Biochemist: The target is a single-stranded DNA-binding protein from Flavobacteriales, possibly just one domain of it.

Target sequence: MDIIGNIYSREAAEQKTETFRVQKFMLDASYFDNYTQTNRENFLKMQVKNAGIEKLAAIPDGSRVKVFFSIDGGFYDKGDGTKGHAQNLSAFNFEVIKLAENKPATPAAPAPQETDF

Starting minibinder: SRLRDEVERFVRERGGPADGERLARVLAEENDARTALRAIDRLYGAYEDLSTSQMDFYMGRAADAYERGQPDAVVLRFLRAYLARFIAALRRQ

Predicted starting complex, target first:
Amino acid sequence: MDIIGNIYSREAAEQKTETFRVQKFMLDASYFDNYTQTNRENFLKMQVKNAGIEKLAAIPDGSRVKVFFSIDGGFYDKGDGTKGHAQNLSAFNFEVIKLAENKPATPAAPAPQETDF
Amino acid sequence: SRLRDEVERFVRERGGPADGERLARVLAEENDARTALRAIDRLYGAYEDLSTSQMDFYMGRAADAYERGQPDAVVLRFLRAYLARFIAALRRQ
């Protein structure tokens, strides 16, 4: 699957296990709806893993990209006898349409090496 | 642990689907979530080129469940789901 939008923000990468790192980011996939003649907000929380983190690191916030991704979801048993649900939009590749020329204001995220897991 | 040793052998010898089924039987006998997570993490890291989004999902769920202190059975169920998808990926090669 793919979608076009602008990189809106990113969270600090998390070391989930010794070999599994994940980073969440927000994609602004807002569009103009010709049917209603209005802008429709569409902000998607997505994630990259491992090598995908380095691919995302090469793309400044504000850049316009085509994101290639998969959708995964499932139920799980919580520790209290109830069921939870989780879903992920997992980005695995990017095609840059237009790089942002100057670094936009981005929330400061600590480098992963400052936090041991 | 026996699971960790079997995973190390699998990685070293480039195991096939039948070896993966053997790992699944060893994992099914494991009751300790920390031991299982560490062993399966070795497998995950060694086979990133086979990794699918479903395998990543189950690995992430197992890691999150473990970090949140969920019962070992919950963590182990996610790891067994991961391994089933891993074996399926081996068969498709």
């Amino acid at each position: 699957m793919d979608i076009i939008g602008n990189i809106y923000s990113r969270e600090a990468a998390e070391q989930k296990t010794e070999t599994f790192r994940v980073q969440k980011f927000m994609l602004d996939a807002s569009y103009f709806d010709n049917y209603t003649q209005t802008n429709r907000e569409n902000f998607l929380k997505m994630q990259v893993k491992n090598a995908g983190i380095e691919k995302l690191a090469a793309i400044p916030d504000g850049s316009r990209v085509k994101v290639f991704f998969s959708i995964d979801g499932g139920f799980y048993d919580k520790g209290d006898g109830t069921k939870g649900h989780a879903q992920n939009l997992s980005a695995f590749n990017f095609e840059v349409i237009k790089l942002a020329e100057n670094k936009p204001a981005t929330p400061a995220a600590p480098a992963p090496q400052e936090t041991d897991f | 642990s026996r699971l960790r040793d079997e995973v190390e052998r699998f990685v070293r010898e480039r195991g096939g689907p039948a070896d993966g089924e053997r790992l699944a039987r060893v994992l099914a006998e494991e009751n300790d979530a920390r031991t299982a997570l560490r062993a399966i993490d070795r497998l995950y890291g060694a086979y990133e080129d086979l990794s699918t989004s479903q395998m990543d999902f189950y690995m992430g769920r197992a890691a999150d469940a473990y970090e949140r202190g969920q019962p070992d059975a919950v963590v182990l169920r996610f790891l067994r789901a991961y391994l089933a998808r891993f074996i399926a990926a081996l068969r498709r090669q």

Where is the site?

Structural biologist: It spans several target strands and their adjoining loops, faced by binder helices 3, 4 and 5. All structures and outcomes here are computed predictions of the interface, not measurements. Each mutant is compared with the baseline, the best design up to that point.

Biochemist: What happens in the binder with histidine in place of Phe57 and tryptophan in place of Gly60?

Structural biologist: Predicted binding is about unchanged, so the baseline stays. Both sit on helix 4. Phe57 lies against the target's Asp72, Gly73, Gly74, Ala86 and Asn88; histidine keeps only Ala86 and adds Tyr76. Tryptophan reaches the target's Lys16 and Phe20, perhaps offsetting that loss.

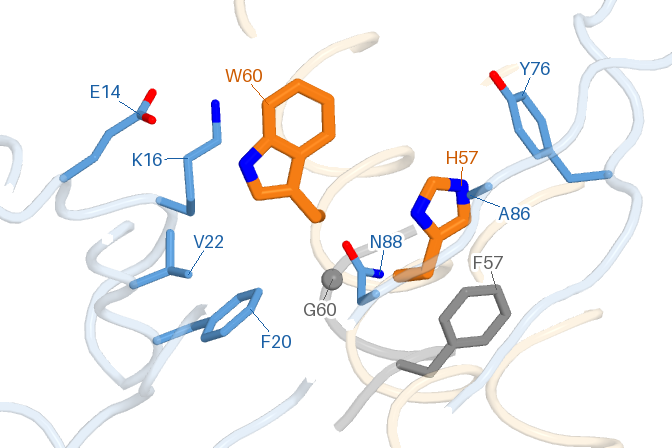
Histidine in place of Phe57 and tryptophan in place of Gly60 near target Lys16, Phe20, Tyr76 and Ala86, with old side chains gray, new ones orange and target residues blue. Here and below, any dashes link polar atoms that lie close in one sampled model; a bond that most other predictions lack is treated as absent in the text.

Biochemist: And arginine in place of Phe57, with leucine in place of Arg77?

Structural biologist: This mutant is predicted to bind far more weakly, with no reliable placement on the target. It removes both the packing ring and helix 5's salt bridge to target Asp77; either could matter.

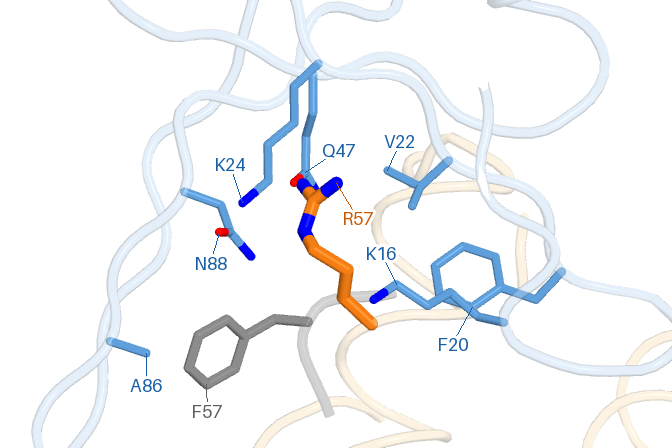
Arginine in place of Phe57, overlaid on the baseline pose, with target Phe20, Ala86 and Asn88.

Biochemist: Glutamate in place of Tyr44, and asparagine in place of Asp64?

Structural biologist: Much weaker binding is predicted, and the docking is uncertain. Tyr44, on helix 3, packs against target Phe20 and hydrogen-bonds to target Lys49, while Asp64, on helix 4, pairs with target Lys16. Glutamate lacks the ring, and asparagine the charge.

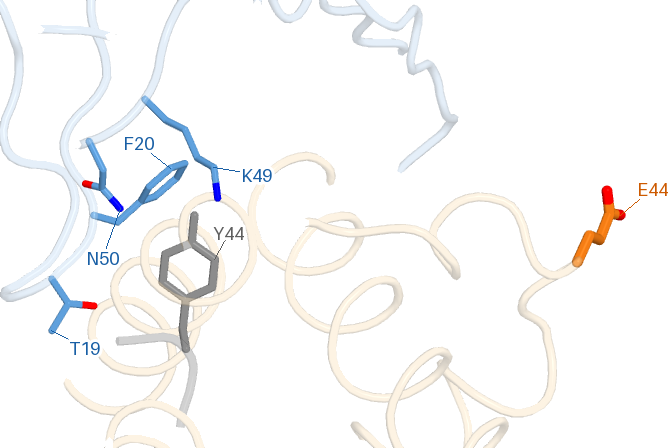
Glutamate in place of Tyr44, overlaid on the baseline pose, with target Phe20 and Lys49.

Biochemist: What about leucine in place of Arg61?

Structural biologist: It is predicted to bind more tightly and becomes the baseline. Both side chains pack from helix 4 against target Ala86, whose methyl group plausibly prefers a nonpolar neighbour. The binder's Tyr44 also trades its hydrogen bond to target Lys49 for one to Asn50.

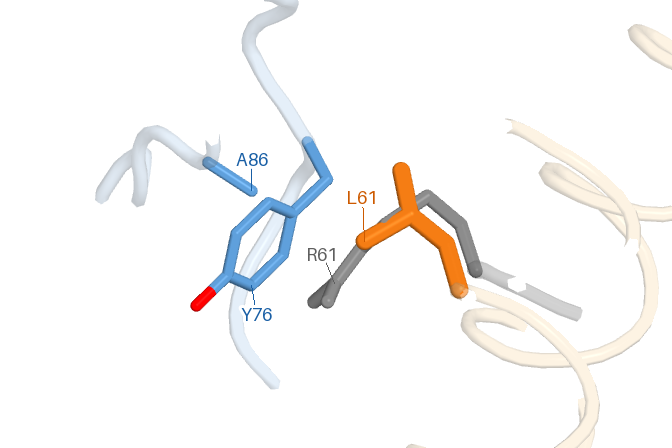
Leucine in place of Arg61, with target Tyr76 and Ala86.

Biochemist: Aspartate in place of Gly45, and arginine in place of Asp56?

Structural biologist: The pair is predicted to bind much more weakly, without a dependable pose. Gly45, on helix 3, only grazes target Thr19, while Asp56, on helix 4, rests against target Lys49. Arginine there would bring positive charges together, a possible cause.

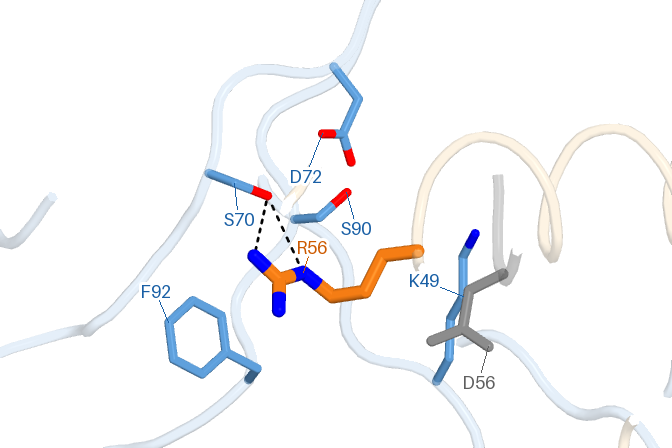
Arginine in place of Asp56, with target Lys49, Ser70 and Asp72.

Biochemist: Asparagine in place of Phe57, with threonine in place of Leu61?

Structural biologist: Predicted binding is weaker. The binder shifts, Asn57 packs only against target Tyr76 and Ala86, and Thr61 makes no lasting contact. New hydrogen bonds from the binder's Glu48 and Ser53 apparently cannot repay the lost contacts.

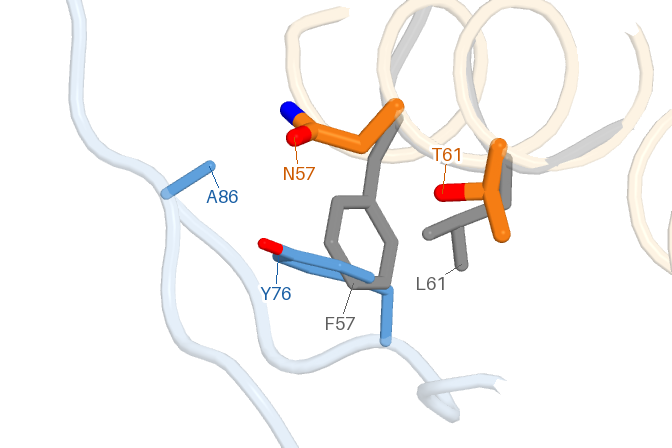
Asparagine in place of Phe57 and threonine in place of Leu61, with the old binder overlaid on the new pose beside target Tyr76 and Ala86.

Biochemist: Isoleucine in place of Tyr44, and tyrosine in place of Glu67?

Structural biologist: These are predicted to bind far more weakly, leaving the placement unclear. Isoleucine cannot reproduce Tyr44's hydrogen bond to target Asn50 or its flat surface against Thr19 and Phe20. Helix 4 also gives up Glu67's salt bridge to target Lys16.

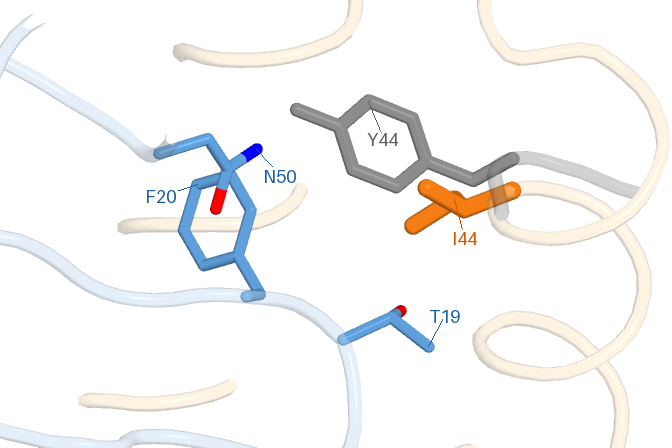
Isoleucine in place of Tyr44, with target Thr19, Phe20 and Asn50.

Biochemist: Histidine in place of Phe57, now with histidine in place of Val74?

Structural biologist: The prediction is much weaker binding, with no trustworthy pose. Val74, on helix 5, skims the target from Tyr76 to Gly79, where histidine might crowd. His57 was tolerated alongside Trp60, so it cannot simply take the blame.

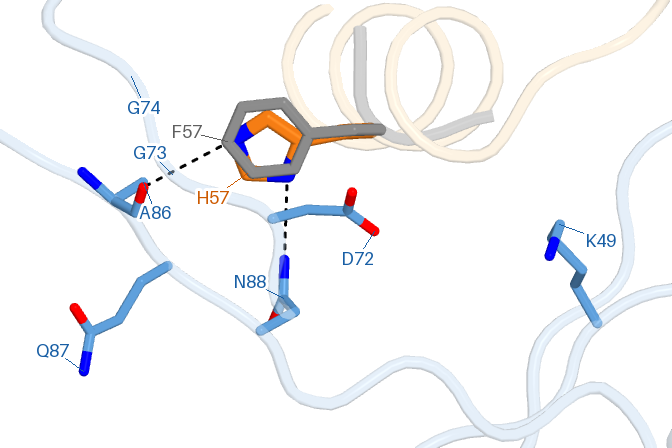
Histidine in place of Phe57, with target Asp72, Gly73, Ala86 and Asn88.

Biochemist: Phenylalanine in place of Tyr47, and glutamine in place of Gly60?

Structural biologist: This mutant is predicted to bind far more tightly, and both substitutions enter the baseline. Where glycine hardly reached target Phe20, glutamine packs against it and hydrogen-bonds to target Gln47. Binder position 47, on helix 3, has no steady contact either way. Gln60 thus looks the likelier contributor, though it is not isolated.

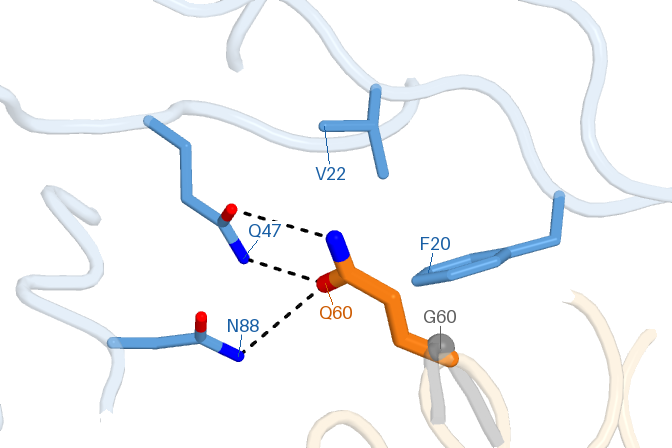
Glutamine in place of Gly60, with target Phe20, Val22 and Gln47.

Biochemist: Threonine in place of Met59, and valine in place of Phe78?

Structural biologist: Together they are predicted to bind more weakly. On helix 4, threonine keeps methionine's contact with target Phe20 but loses Thr17. On helix 5, valine loses phenylalanine's packing against target Tyr76. Both replacements may be too short.

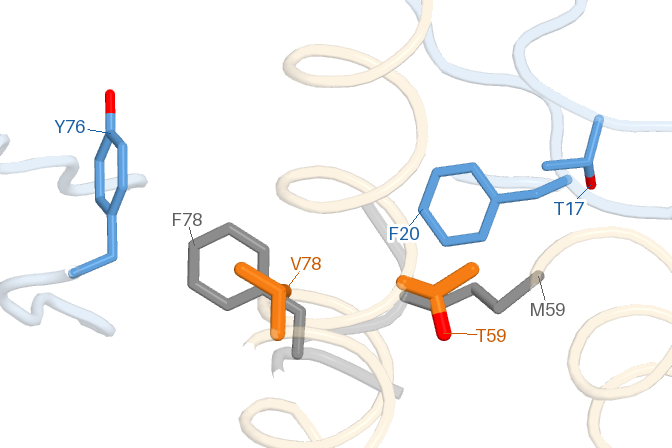
Threonine in place of Met59 and valine in place of Phe78, with target Thr17, Phe20 and Tyr76.

Biochemist: Tyrosine in place of Phe57, and glutamine in place of Phe78?

Structural biologist: Far weaker binding is expected. Tyr57 gains hydrogen bonds to the target backbone at Gly74 and Ala86 but stops packing against Gln87 and Asn88, and Gln78 only brushes target Tyr76. Lost packing seems to outweigh the new bonds.

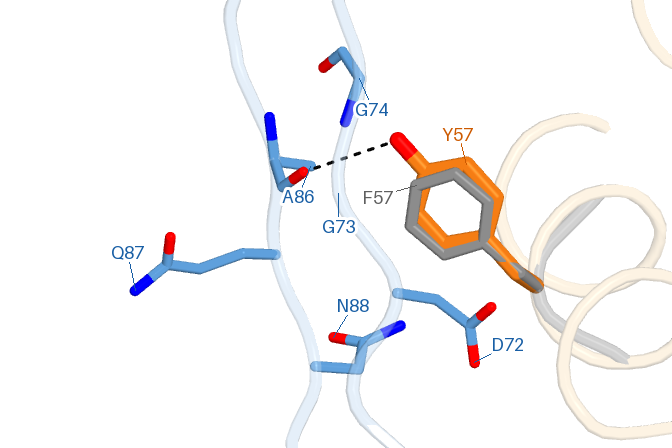
Tyrosine in place of Phe57, with target Gly74, Ala86, Gln87 and Asn88.

Biochemist: Tyrosine in place of both Gln60 and Arg77?

Structural biologist: That is predicted to bind much more weakly, and its position is uncertain. Arg77 now scarcely meets target Asp77, so losing glutamine's fit with target Phe20 and Gln47 may matter more. Bulk alone is a doubtful explanation, since tryptophan was accommodated at position 60.

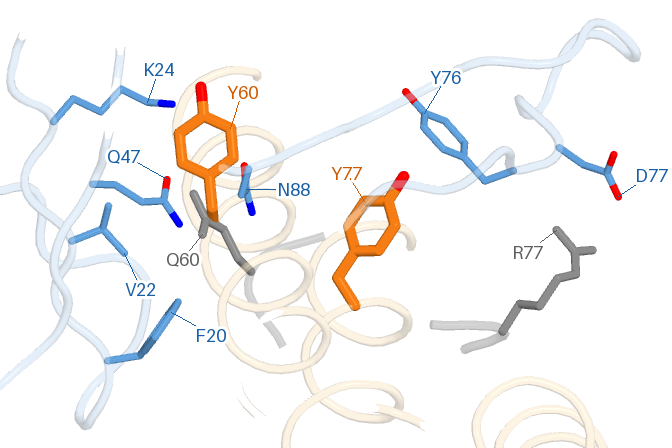
Tyrosine in place of Gln60 and Arg77, overlaid on the baseline pose, with target Phe20, Gln47 and Asp77.

Biochemist: Leucine in place of Ser53, and glutamine in place of Asp64?

Structural biologist: Predicted binding is far weaker, and no convincing pose emerges. Helix 4 gives up Ser53's hydrogen bond to target Asp72 and Asp64's salt bridge to target Lys16. Leucine has no hydroxyl to offer, and glutamine no charge.

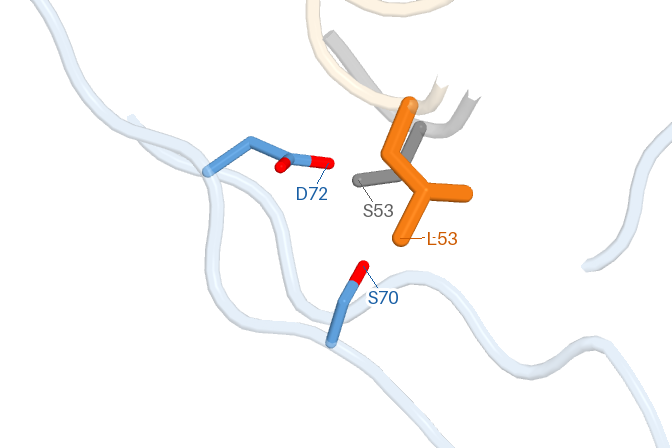
Leucine in place of Ser53, with target Ser70 and Asp72.

Biochemist: Proline in place of Gly15, and phenylalanine in place of Met59?

Structural biologist: This pair is predicted to bind more tightly, and both join the baseline. Phe59 meets target Thr17 and Phe20 as methionine did, perhaps more snugly with its rigid ring. Pro15 makes no steady target contact but could stiffen its loop. Their shares cannot be separated.

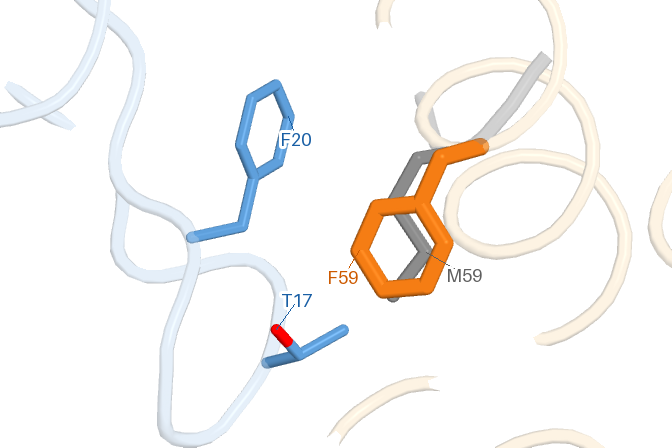
Phenylalanine in place of Met59, with target Thr17 and Phe20.

Biochemist: Histidine in place of Asp41, and glycine in place of Gln54?

Structural biologist: They are predicted to bind far more weakly, with no settled placement. Asp41, on helix 3, hydrogen-bonds to target Thr17, Thr19 and the Glu18 backbone, which histidine probably cannot mimic. Gln54 hardly touches target Asp72, but glycine might loosen helix 4.

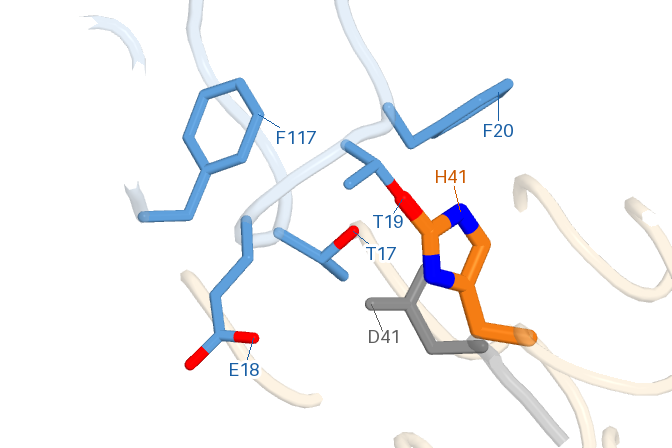
Histidine in place of Asp41, with target Thr17, Glu18 and Thr19.

Biochemist: Alanine in place of Asp41, alone?

Structural biologist: It too is predicted to bind much more weakly, with uncertain docking. Alanine removes the like charge near target Glu18, but also the side-chain hydrogen bonds, which appear to count for more.

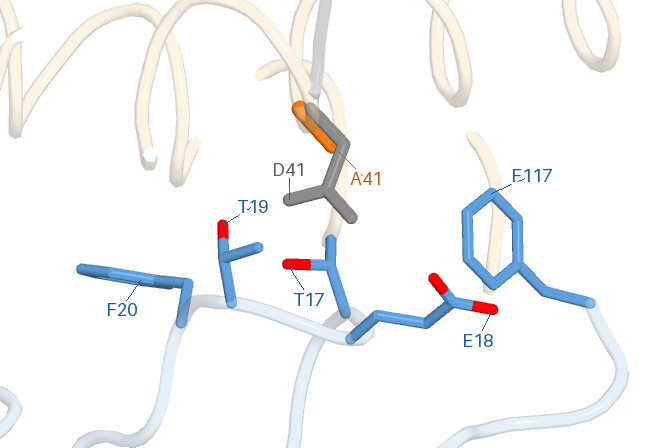
Alanine in place of Asp41, overlaid on the baseline pose, with target Thr17, Glu18 and Thr19.

Biochemist: Threonine in place of Asp41, and valine in place of Leu61?

Structural biologist: Again the prediction is far weaker binding and no reliable pose. Leu61 now only grazes target Ala86, so suspicion falls on threonine, whose hydroxyl is an unlikely stand-in for the carboxylate.

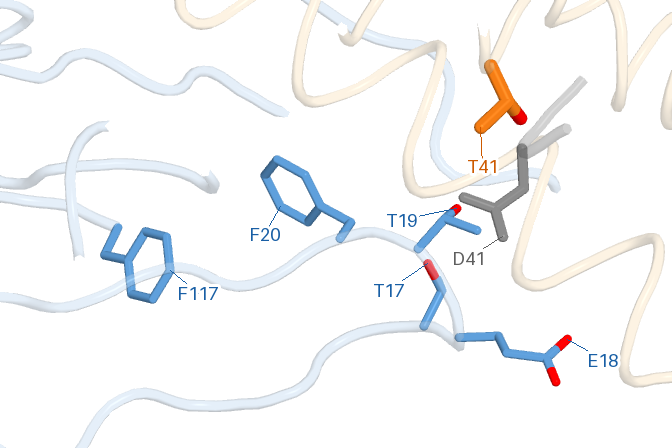
Threonine in place of Asp41, with target Thr17, Glu18 and Thr19.

Biochemist: Tyrosine in place of Leu61?

Structural biologist: This is predicted to bind much more weakly. Tyrosine packs against target Ala86 and Asn88 and hydrogen-bonds to the latter, while the binder's Phe57 loses Asn88. The rings may compete, but the contacts do not explain so large a drop.

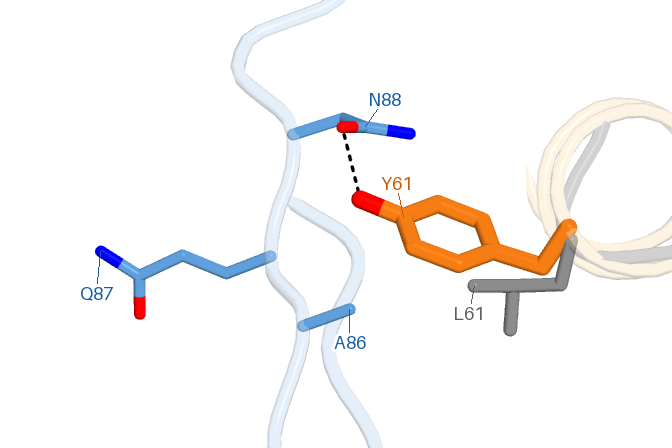
Tyrosine in place of Leu61, with target Ala86, Gln87 and Asn88.

Biochemist: Leucine in place of Asp41, and isoleucine in place of Phe57?

Structural biologist: Far weaker binding is predicted, without a credible pose. Leucine cannot supply aspartate's side-chain hydrogen bonds, and branched isoleucine probably covers the target around Gly73 and Ala86 less well than a flat ring.

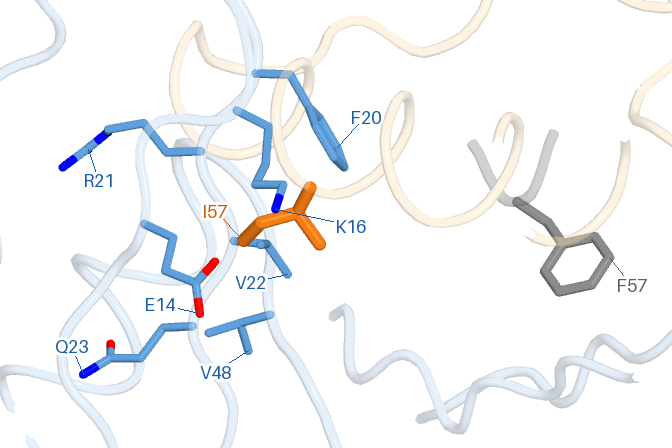
Isoleucine in place of Phe57, overlaid on the baseline pose, with target Lys16, Phe20 and Val22.

Biochemist: Which design comes out best?

Structural biologist: The one carrying Pro15, Phe47, Phe59, Gln60 and Leu61. It is predicted to bind far more tightly than the start, with a confidently modelled interface.

Final sequence: SRLRDEVERFVRERPGPADGERLARVLAEENDARTALRAIDRLYGAFEDLSTSQMDFYFQLAADAYERGQPDAVVLRFLRAYLARFIAALRRQ

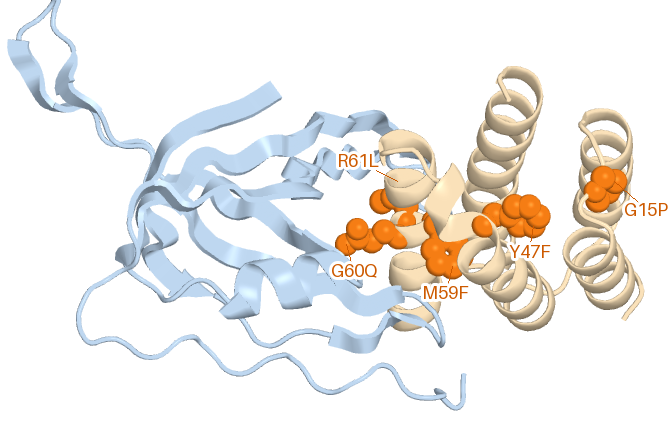
The final complex, with the target pale blue, the binder pale orange and side chains that differ from the start as orange spheres.

Biochemist: So what does this target want from a binder?

Structural biologist: The predictions favor aspartate at binder position 41, bonding to the target's Thr17 to Thr19 stretch; alanine alone shows its importance. They favor Tyr44, Phe59 and Gln60 around target Phe20, with the glutamine also bonding to Gln47. Phe57 suits the target surface around Gly73 and Ala86, Phe78 suits target Tyr76, and leucine is preferred to arginine or tyrosine at 61.

Around that packing, the binder's Glu48 and Asp56 pair with target Lys49, Asp64 and Glu67 with target Lys16, and Ser53 with target Asp72. Most of these preferences come from paired substitutions, so individual contributions remain uncertain. The predictions argue against removing those acids, shrinking the packing side chains, or trading close packing for extra hydrogen bonds.